# Editing a minibinder against ArsR

A phenylalanine on one helix of the target, ArsR, offered an aromatic surface beside a run of small residues, with charged side chains nearby. ArsR is a bacterial regulator of arsenic resistance, and the binder was a 91-residue helical miniprotein. All structures and binding outcomes here were computed, and none was measured.

Target sequence: MKNETAVAALAALAQDSRLAIFRLLVQAGPDGVSAGRIREALGVAPATLSFHLKELVHAGLIKNTQEGKFVIYRAQFETMNALIAFLTEHCCEGNPQGCGVPDVACKPAATKRGGVSTEPA

Starting binder: SHEMRAMLERHLRLRREIRELIDYLRRNAPDNFYVQHKVNDAQRMLDKVIDPHIRKLEQAIERGDEDFDMEDAFDVEEMHREQIDDLRALQ

Modelled complex:
């Protein structure tokens, strides 16, 4: 992930409603949530919700699809995982145990599939 | 129509209040990162939603377009009021 992409994602998350939306979609998982259901959970005006959803889409944190009459929003877990990996890349001079973080958190851009995770908790 | 002109008057008044709050916060908390981030977000909301919507409403009134979506205008009015509340909380 590029530095400018990470800054854009963090800026998009730095607002109460947008953070709540993103967490709601992460918790809902890969099936996503309709715009109407998101609005019911947040209790904001439809125009306000539409603005926040567009900001999150533009930042690559969520995507939407038209499914019949409904627009479904989904968190982009690959973007979220890439952001977390970017933030923790090379942490603690490459020694995660010195900071109390998981081993995978400090490694440079290593994919979890390629690096067989050998560390149980 | 009379209803559309009343709607426009409310939107213009609410937008003026948002602009005044933004200006106040820029002057009185210029070094507060949290405040300035919220001010910048409010400015984006003005630029991307509120200003274009007001321009559409003005044009509809000028053309006598009675098909203008008043439900959408009420939605955007509520957005104004929510933004005013958020900015006032930062004072």
């Amino acid at each position: 992930m590029k530095n400018e992409t990470a800054v854009a994602a963090l800026a998009a998350l730095a607002q109460d409603s947008r953070l709540a939306i993103f967490r709601l979609l992460v918790q809902a998982g890969p099936d996503g949530v309709s715009a109407g259901r998101i609005r019911e959970a947040l209790g904001v005006a439809p125009a306000t919700l539409s603005f926040h959803l567009k900001e999150l889409v533009h930042a690559g944190l969520i995507k939407n699809t038209q499914e019949g009459k409904f627009v479904i929003y989904r968190a982009q877990f690959e973007t979220m995982n890439a952001l977390i990996a970017f933030l923790t890349e090379h942490c603690c001079e490459g020694n995660p145990q010195g900071c109390g973080v998981p081993d995978v958190a400090c490694k440079p851009a290593a994919t979890k599939r390629g690096g067989v995770s050998t560390e149980p908790a | 129509s009379h209803e559309m002109r009343a709607m426009l008057e409310r939107h213009l008044r609410l937008r003026r209040e948002i602009r005044e709050l933004i200006d106040y916060l820029r002057r009185n908390a210029p070094d507060n990162f949290y405040v300035q981030h919220k001010v910048n977000d409010a400015q984006r909301m003005l630029d991307k939603v509120i200003d274009p919507h007001i321009r559409k409403l003005e044009q509809a009134i000028e053309r006598g377009d009675e098909d203008f979506d008043m439900e959408d205008a009420f939605d955007v009015e509520e957005m104004h009021r929510e933004q005013i509340d958020d900015l006032r909380a930062l004072q």

Each variant was made from the running best, initially the starting binder, and compared with it. All edits were in the binder.

## M79L and E82V

On binder helix 3, Met79 lay against target Ala47, Thr48 and Phe51. Glu82 touched target Val44 and Ala45, hydrogen-bonding to the Ala45 backbone and Thr48. With both replaced, predicted binding was weaker. Leu79 reached only Thr48, and Val82 had no lasting contact. Lost reach and lost hydrogen bonds could both have contributed.

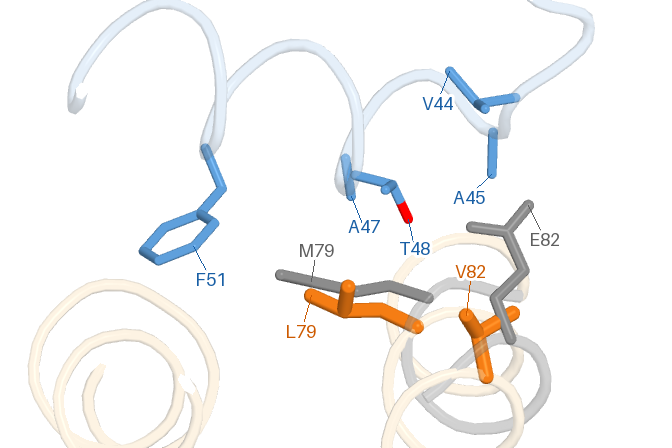
M79L and E82V near target Val44, Ala45, Ala47, Thr48 and Phe51, with old side chains gray, new ones orange and target residues blue. The close-ups each come from a single predicted structure, whose polar contacts are dashed; the discussion ignores those that don't recur across predictions.

## M79I

This edit changed only the methionine spanning target Ala47, Thr48 and Phe51. The predicted loss was large. Ile79 kept the first two contacts but missed Phe51, while binder Glu78 and Glu82 lost their contact and backbone hydrogen bond, respectively, with target Ala45. A shorter, branched side chain probably fitted less well than flexible methionine.

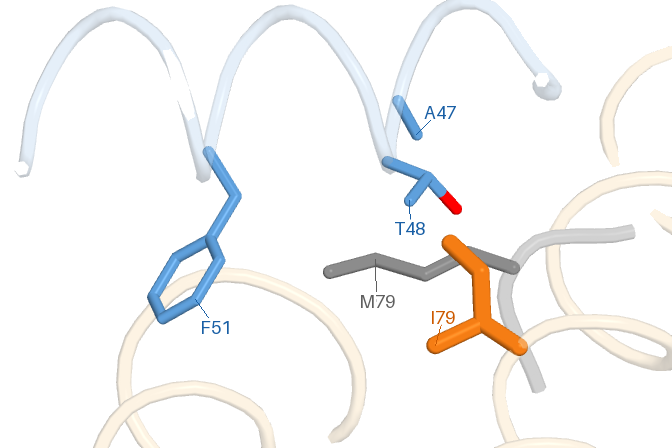
M79I with target Ala47, Thr48 and Phe51.

## E82A

Alanine replaced the glutamate that hydrogen-bonded to target Ala45 and Thr48. The edit was predicted to diminish binding. Ala82 made no stable contact, and binder Glu78 and Met79 lost touch with target Ala45 and Phe51, respectively. The carboxylate may have held neighboring residues in position.

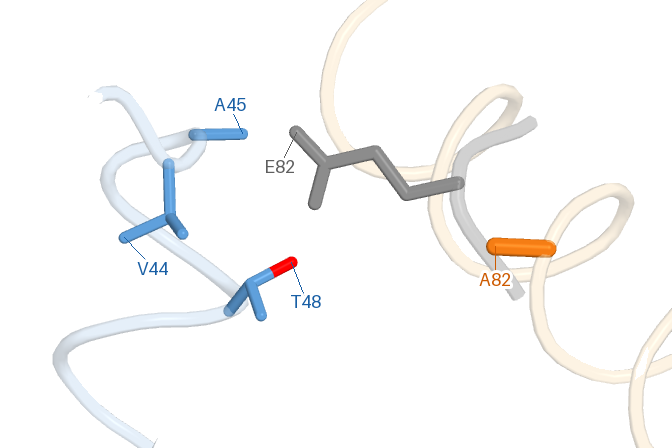
E82A with target Val44, Ala45 and Thr48.

## D75Y

Asp75, also on helix 3, rested against target Pro46 and Ala47. Tyrosine there gave a predicted loss. It touched only Pro46, and binder Glu78 lost target Ala45, suggesting that the ring was too bulky for close packing.

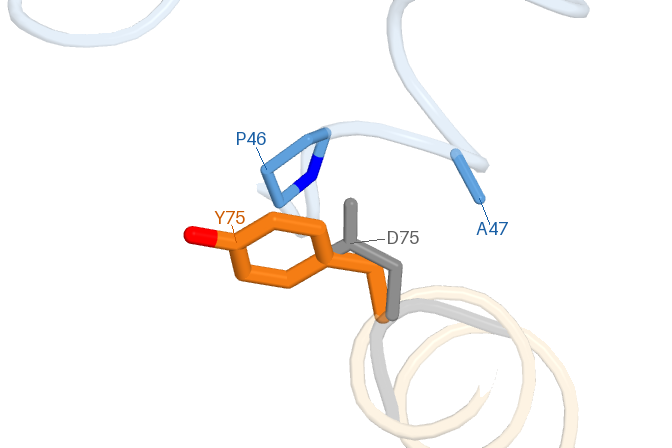
D75Y with target Pro46 and Ala47.

## M45E and K48R

On helix 2, Met45 contacted target Phe51, and Lys48 grazed target Glu55. Predicted binding was much weaker after these edits. Arg48 formed a salt bridge with Glu55 and Glu45 still met Phe51, but binder Glu78 and Glu82 lost target Ala45. Placing a carboxylate against an aromatic face may have been costly, though neither edit was tested alone.

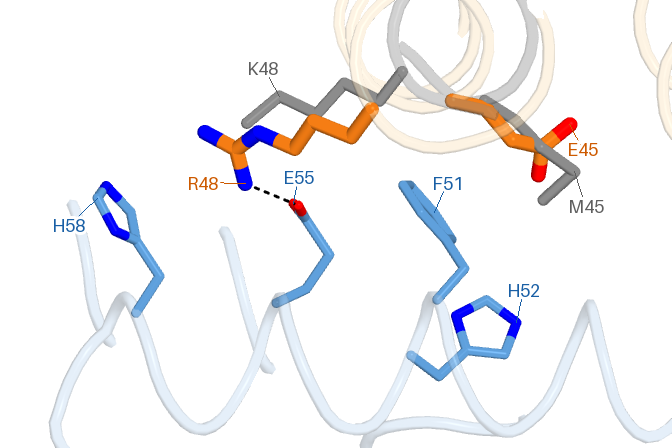
M45E and K48R with target Phe51, His52, Glu55 and His58.

## V35A and H37L

Val35, on helix 2, had no regular target contact. His37 touched target Ala11 and Ala14 and hydrogen-bonded to the Ala14 backbone. The pair was predicted to boost binding and became the running best. Ala35 stayed clear of the target, and Leu37 contacted only Ala14. The contacts did not explain the gain, although alanine and leucine both favor helices and may have steadied this one.

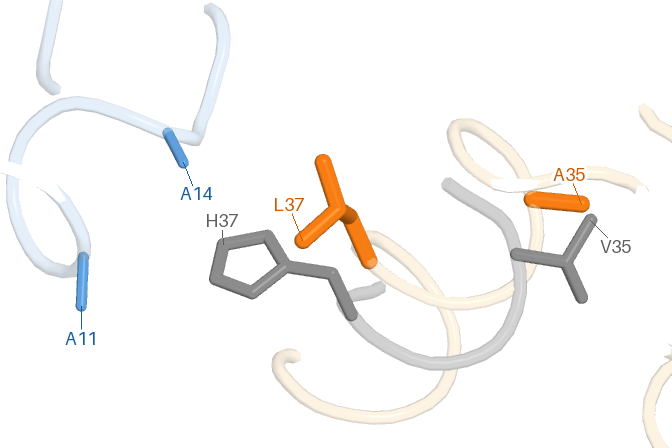
V35A and H37L with target Ala11 and Ala14.

## M45W and E78T

Met45 lay against target Phe51, and Glu78 against target Ala45. Replacing them brought a large predicted loss. The complex could not be modelled reliably, so the new contacts were unknown. Tryptophan may have crowded Phe51, or threonine may have weakened helix 3.

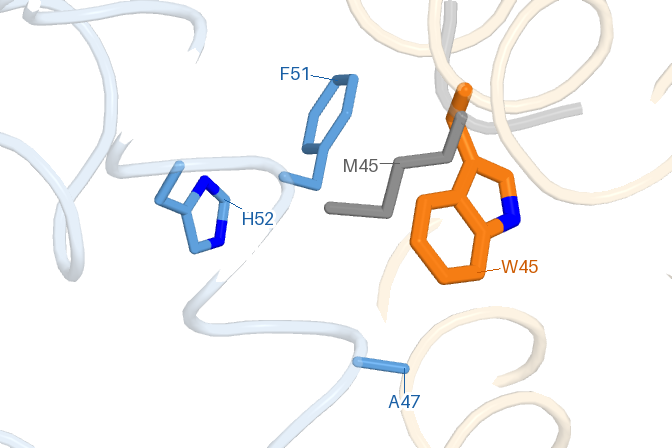
M45W with target Ala47, Phe51 and His52.

## M45L and D75F

These edits replaced Met45, beside target Phe51, and Asp75, beside target Pro46. Predicted binding was far weaker. Again no trustworthy binding arrangement emerged. An aromatic ring at binder position 75 had already fared poorly, but leucine could also have contributed.

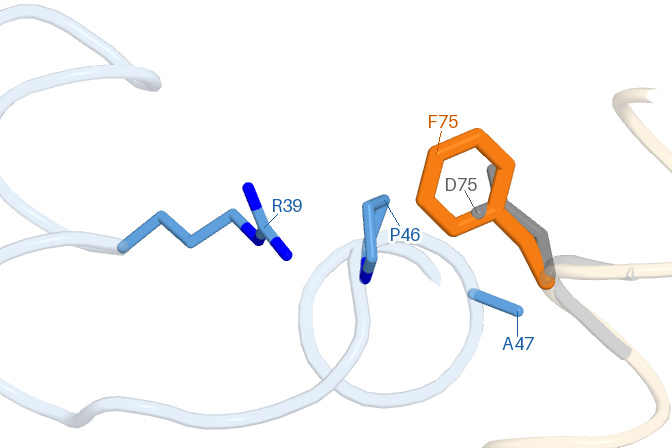
D75F with target Arg39, Pro46 and Ala47, the variant overlaid on the earlier design's pose.

## D72E

Asp72, on helix 3, made no persistent target contact. Lengthening it left predicted binding essentially unchanged, and the edit was not kept. Glu72 retained the charge and likewise stayed outside the interface.

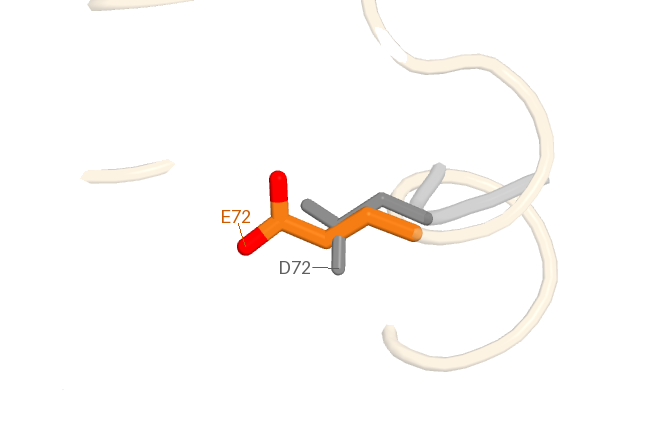
D72E, with no target residue close enough to draw.

## E82K

This edit reversed the charge of the residue hydrogen-bonded to target Ala45 and Thr48. It was predicted to diminish binding sharply. In a shifted pose, Lys82 paired with target Asp16, which lost its bonds to binder Tyr34 and Lys38. Binder Asp41 also approached the like-charged target Glu55. Lysine's ammonium group cannot accept hydrogen bonds, so it probably could not anchor the original arrangement.

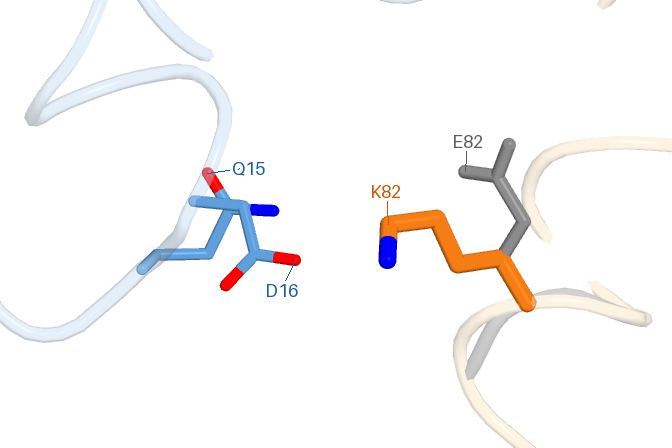
E82K with target Gln15 and Asp16, the old binder overlaid on the new pose.

## V76I and E78Y

On helix 3, Val76 brushed target Ala47, and Glu78 contacted target Ala45. The predicted loss from enlarging both was large. Ile76 still only brushed Ala47, while Tyr78 grazed target Thr48. Binder Tyr34 and Lys38 again lost their bonds to target Asp16, and binder Lys48 left target Phe51. The added bulk may have displaced the binder.

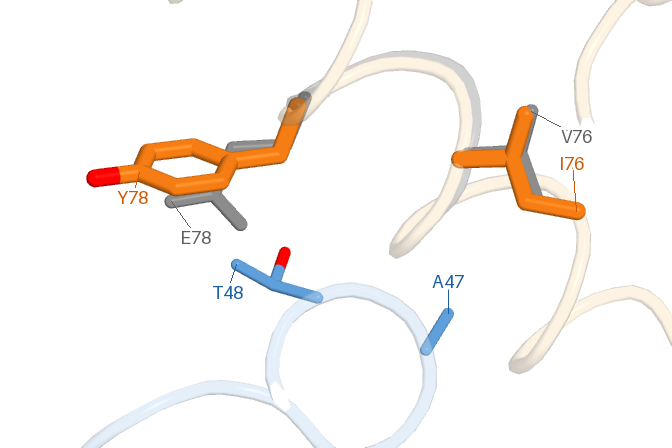
V76I and E78Y with target Ala47 and Thr48, the old binder overlaid on the new pose.

## Y34H and K38E

Two helix 2 residues engaged target Asp16: Tyr34 through packing and a hydrogen bond, Lys38 through a salt bridge. Predicted binding was about the same with both changed, so the running best stood. His34 kept a hydrogen bond to Asp16. Glu38 sat near that like charge but hydrogen-bonded to target Gln15, perhaps offsetting the repulsion.

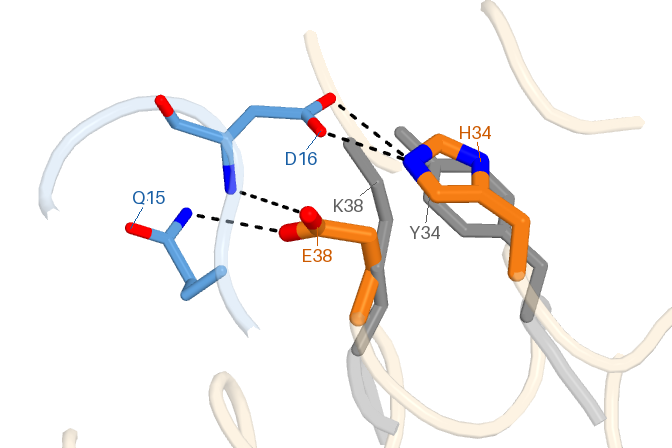
Y34H and K38E with target Gln15 and Asp16.

## K38Q

Here neutral glutamine replaced the lysine paired with target Asp16. Predicted binding was stronger, and this variant became the running best. Gln38 only skimmed target Gln15 and Asp16, so its contacts did not account for the gain. Together with the previous variant, this suggested that the salt bridge was dispensable.

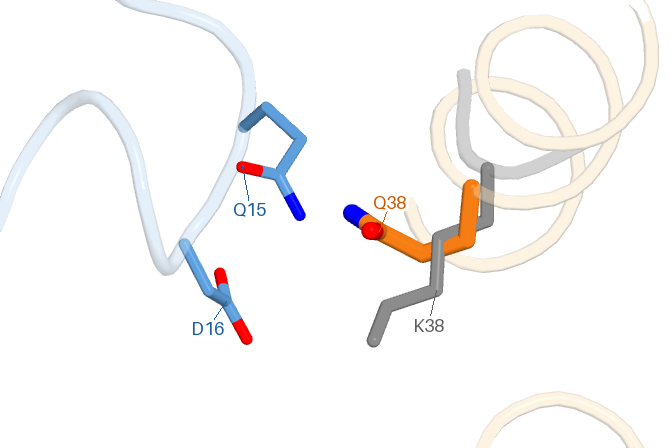
K38Q with target Gln15 and Asp16.

## D72E and D85A

Neither of these helix 3 aspartates consistently touched the target. The edits produced no clear predicted change and were set aside. Both replacements also stayed out of contact, which probably explained the tolerance.

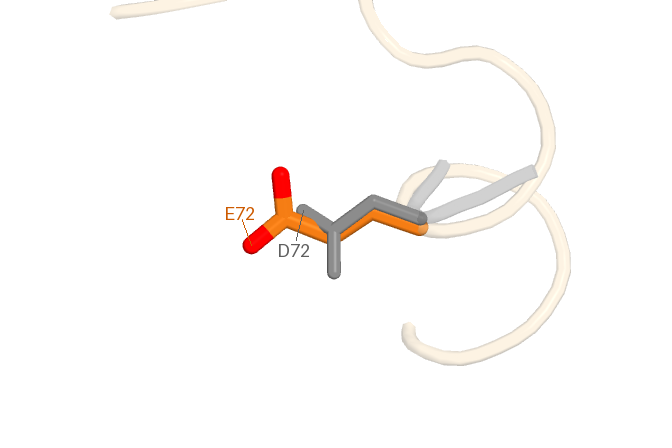
D72E, with no target residue near enough to show.

## K48R and V76R

In the running best, Lys48 lay against target Phe51 and formed a salt bridge with target Glu55, while Val76 brushed target Ala47. The two arginines were predicted to diminish binding greatly. Arg48 kept the salt bridge but lost Phe51, as did binder Met79, and Arg76 only skimmed Ala47. Poorer coverage of the ring was a plausible cause, though either edit could have been responsible.

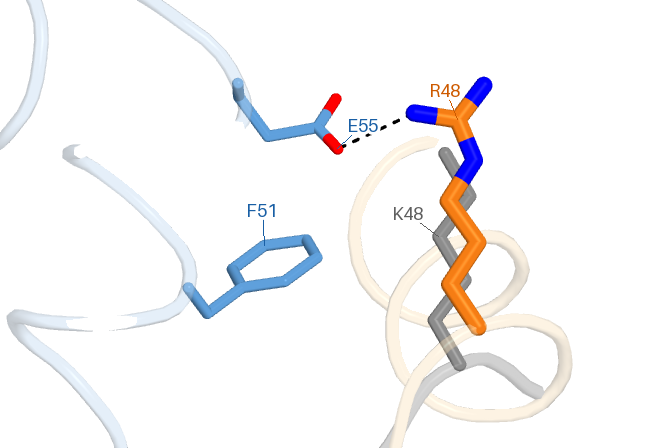
K48R with target Phe51 and Glu55.

## M79A and Q83Y

Met79 spanned target Ala47, Thr48 and Phe51, whereas Gln83, a helical turn away, had no lasting contact. The result was a predicted loss. Ala79 made only glancing contacts with target Ala45, Ala47 and Thr48, as did Tyr83 with target Thr48, Phe51 and His52. The added ring apparently could not replace methionine's packing.

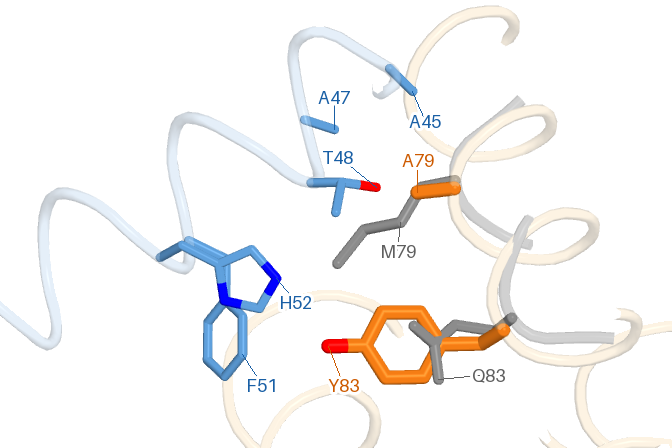
M79A and Q83Y with target Ala45, Ala47, Thr48, Phe51 and His52.

## The resulting design

The overall best carried V35A, H37L and K38Q. Its predicted binding was much stronger than the starting binder's, and its interface was modelled with confidence.

Final binder: SHEMRAMLERHLRLRREIRELIDYLRRNAPDNFYAQLQVNDAQRMLDKVIDPHIRKLEQAIERGDEDFDMEDAFDVEEMHREQIDDLRALQ

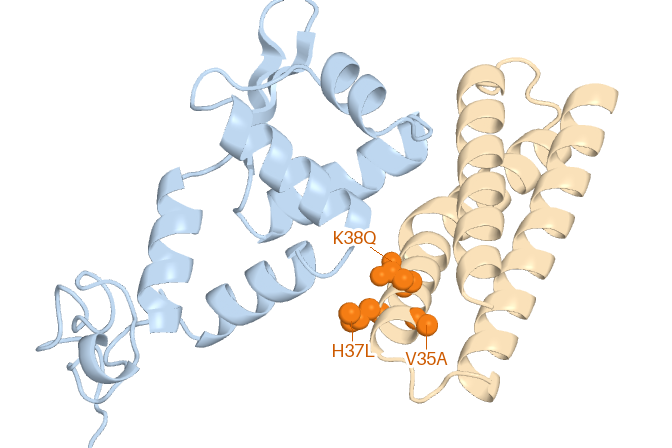
The final complex, with the target pale blue, the binder pale orange and side chains that differ from the start as orange spheres.

## What this target wants from a binder

The predictions favored nonpolar cover for target Phe51, supplied by binder Met45, Val49, Met79 and the aliphatic stretch of Lys48, which also paired with target Glu55. Position 79 did best with long, flexible methionine. Along target residues 44 to 48, they favored the hydrogen-bond acceptor Glu82, compact Asp75, and Glu78 resting against the target's Ala45.

At the other end of the site, binder Tyr34 hydrogen-bonded to target Asp16, and binder Asp41 paired with target Arg18. Neutral glutamine was preferred to lysine at binder position 38, and Ala35 and Leu37 were favored as a pair.

The predictions argued against shortening Met79, removing or reversing the charge of Glu82, and putting an aromatic ring at binder position 75. Changes at binder positions 45, 48, 76 and 78 also fared badly, though only paired edits were tried. A new salt bridge did not rescue variants that disturbed the contacts around target Phe51 and Ala45.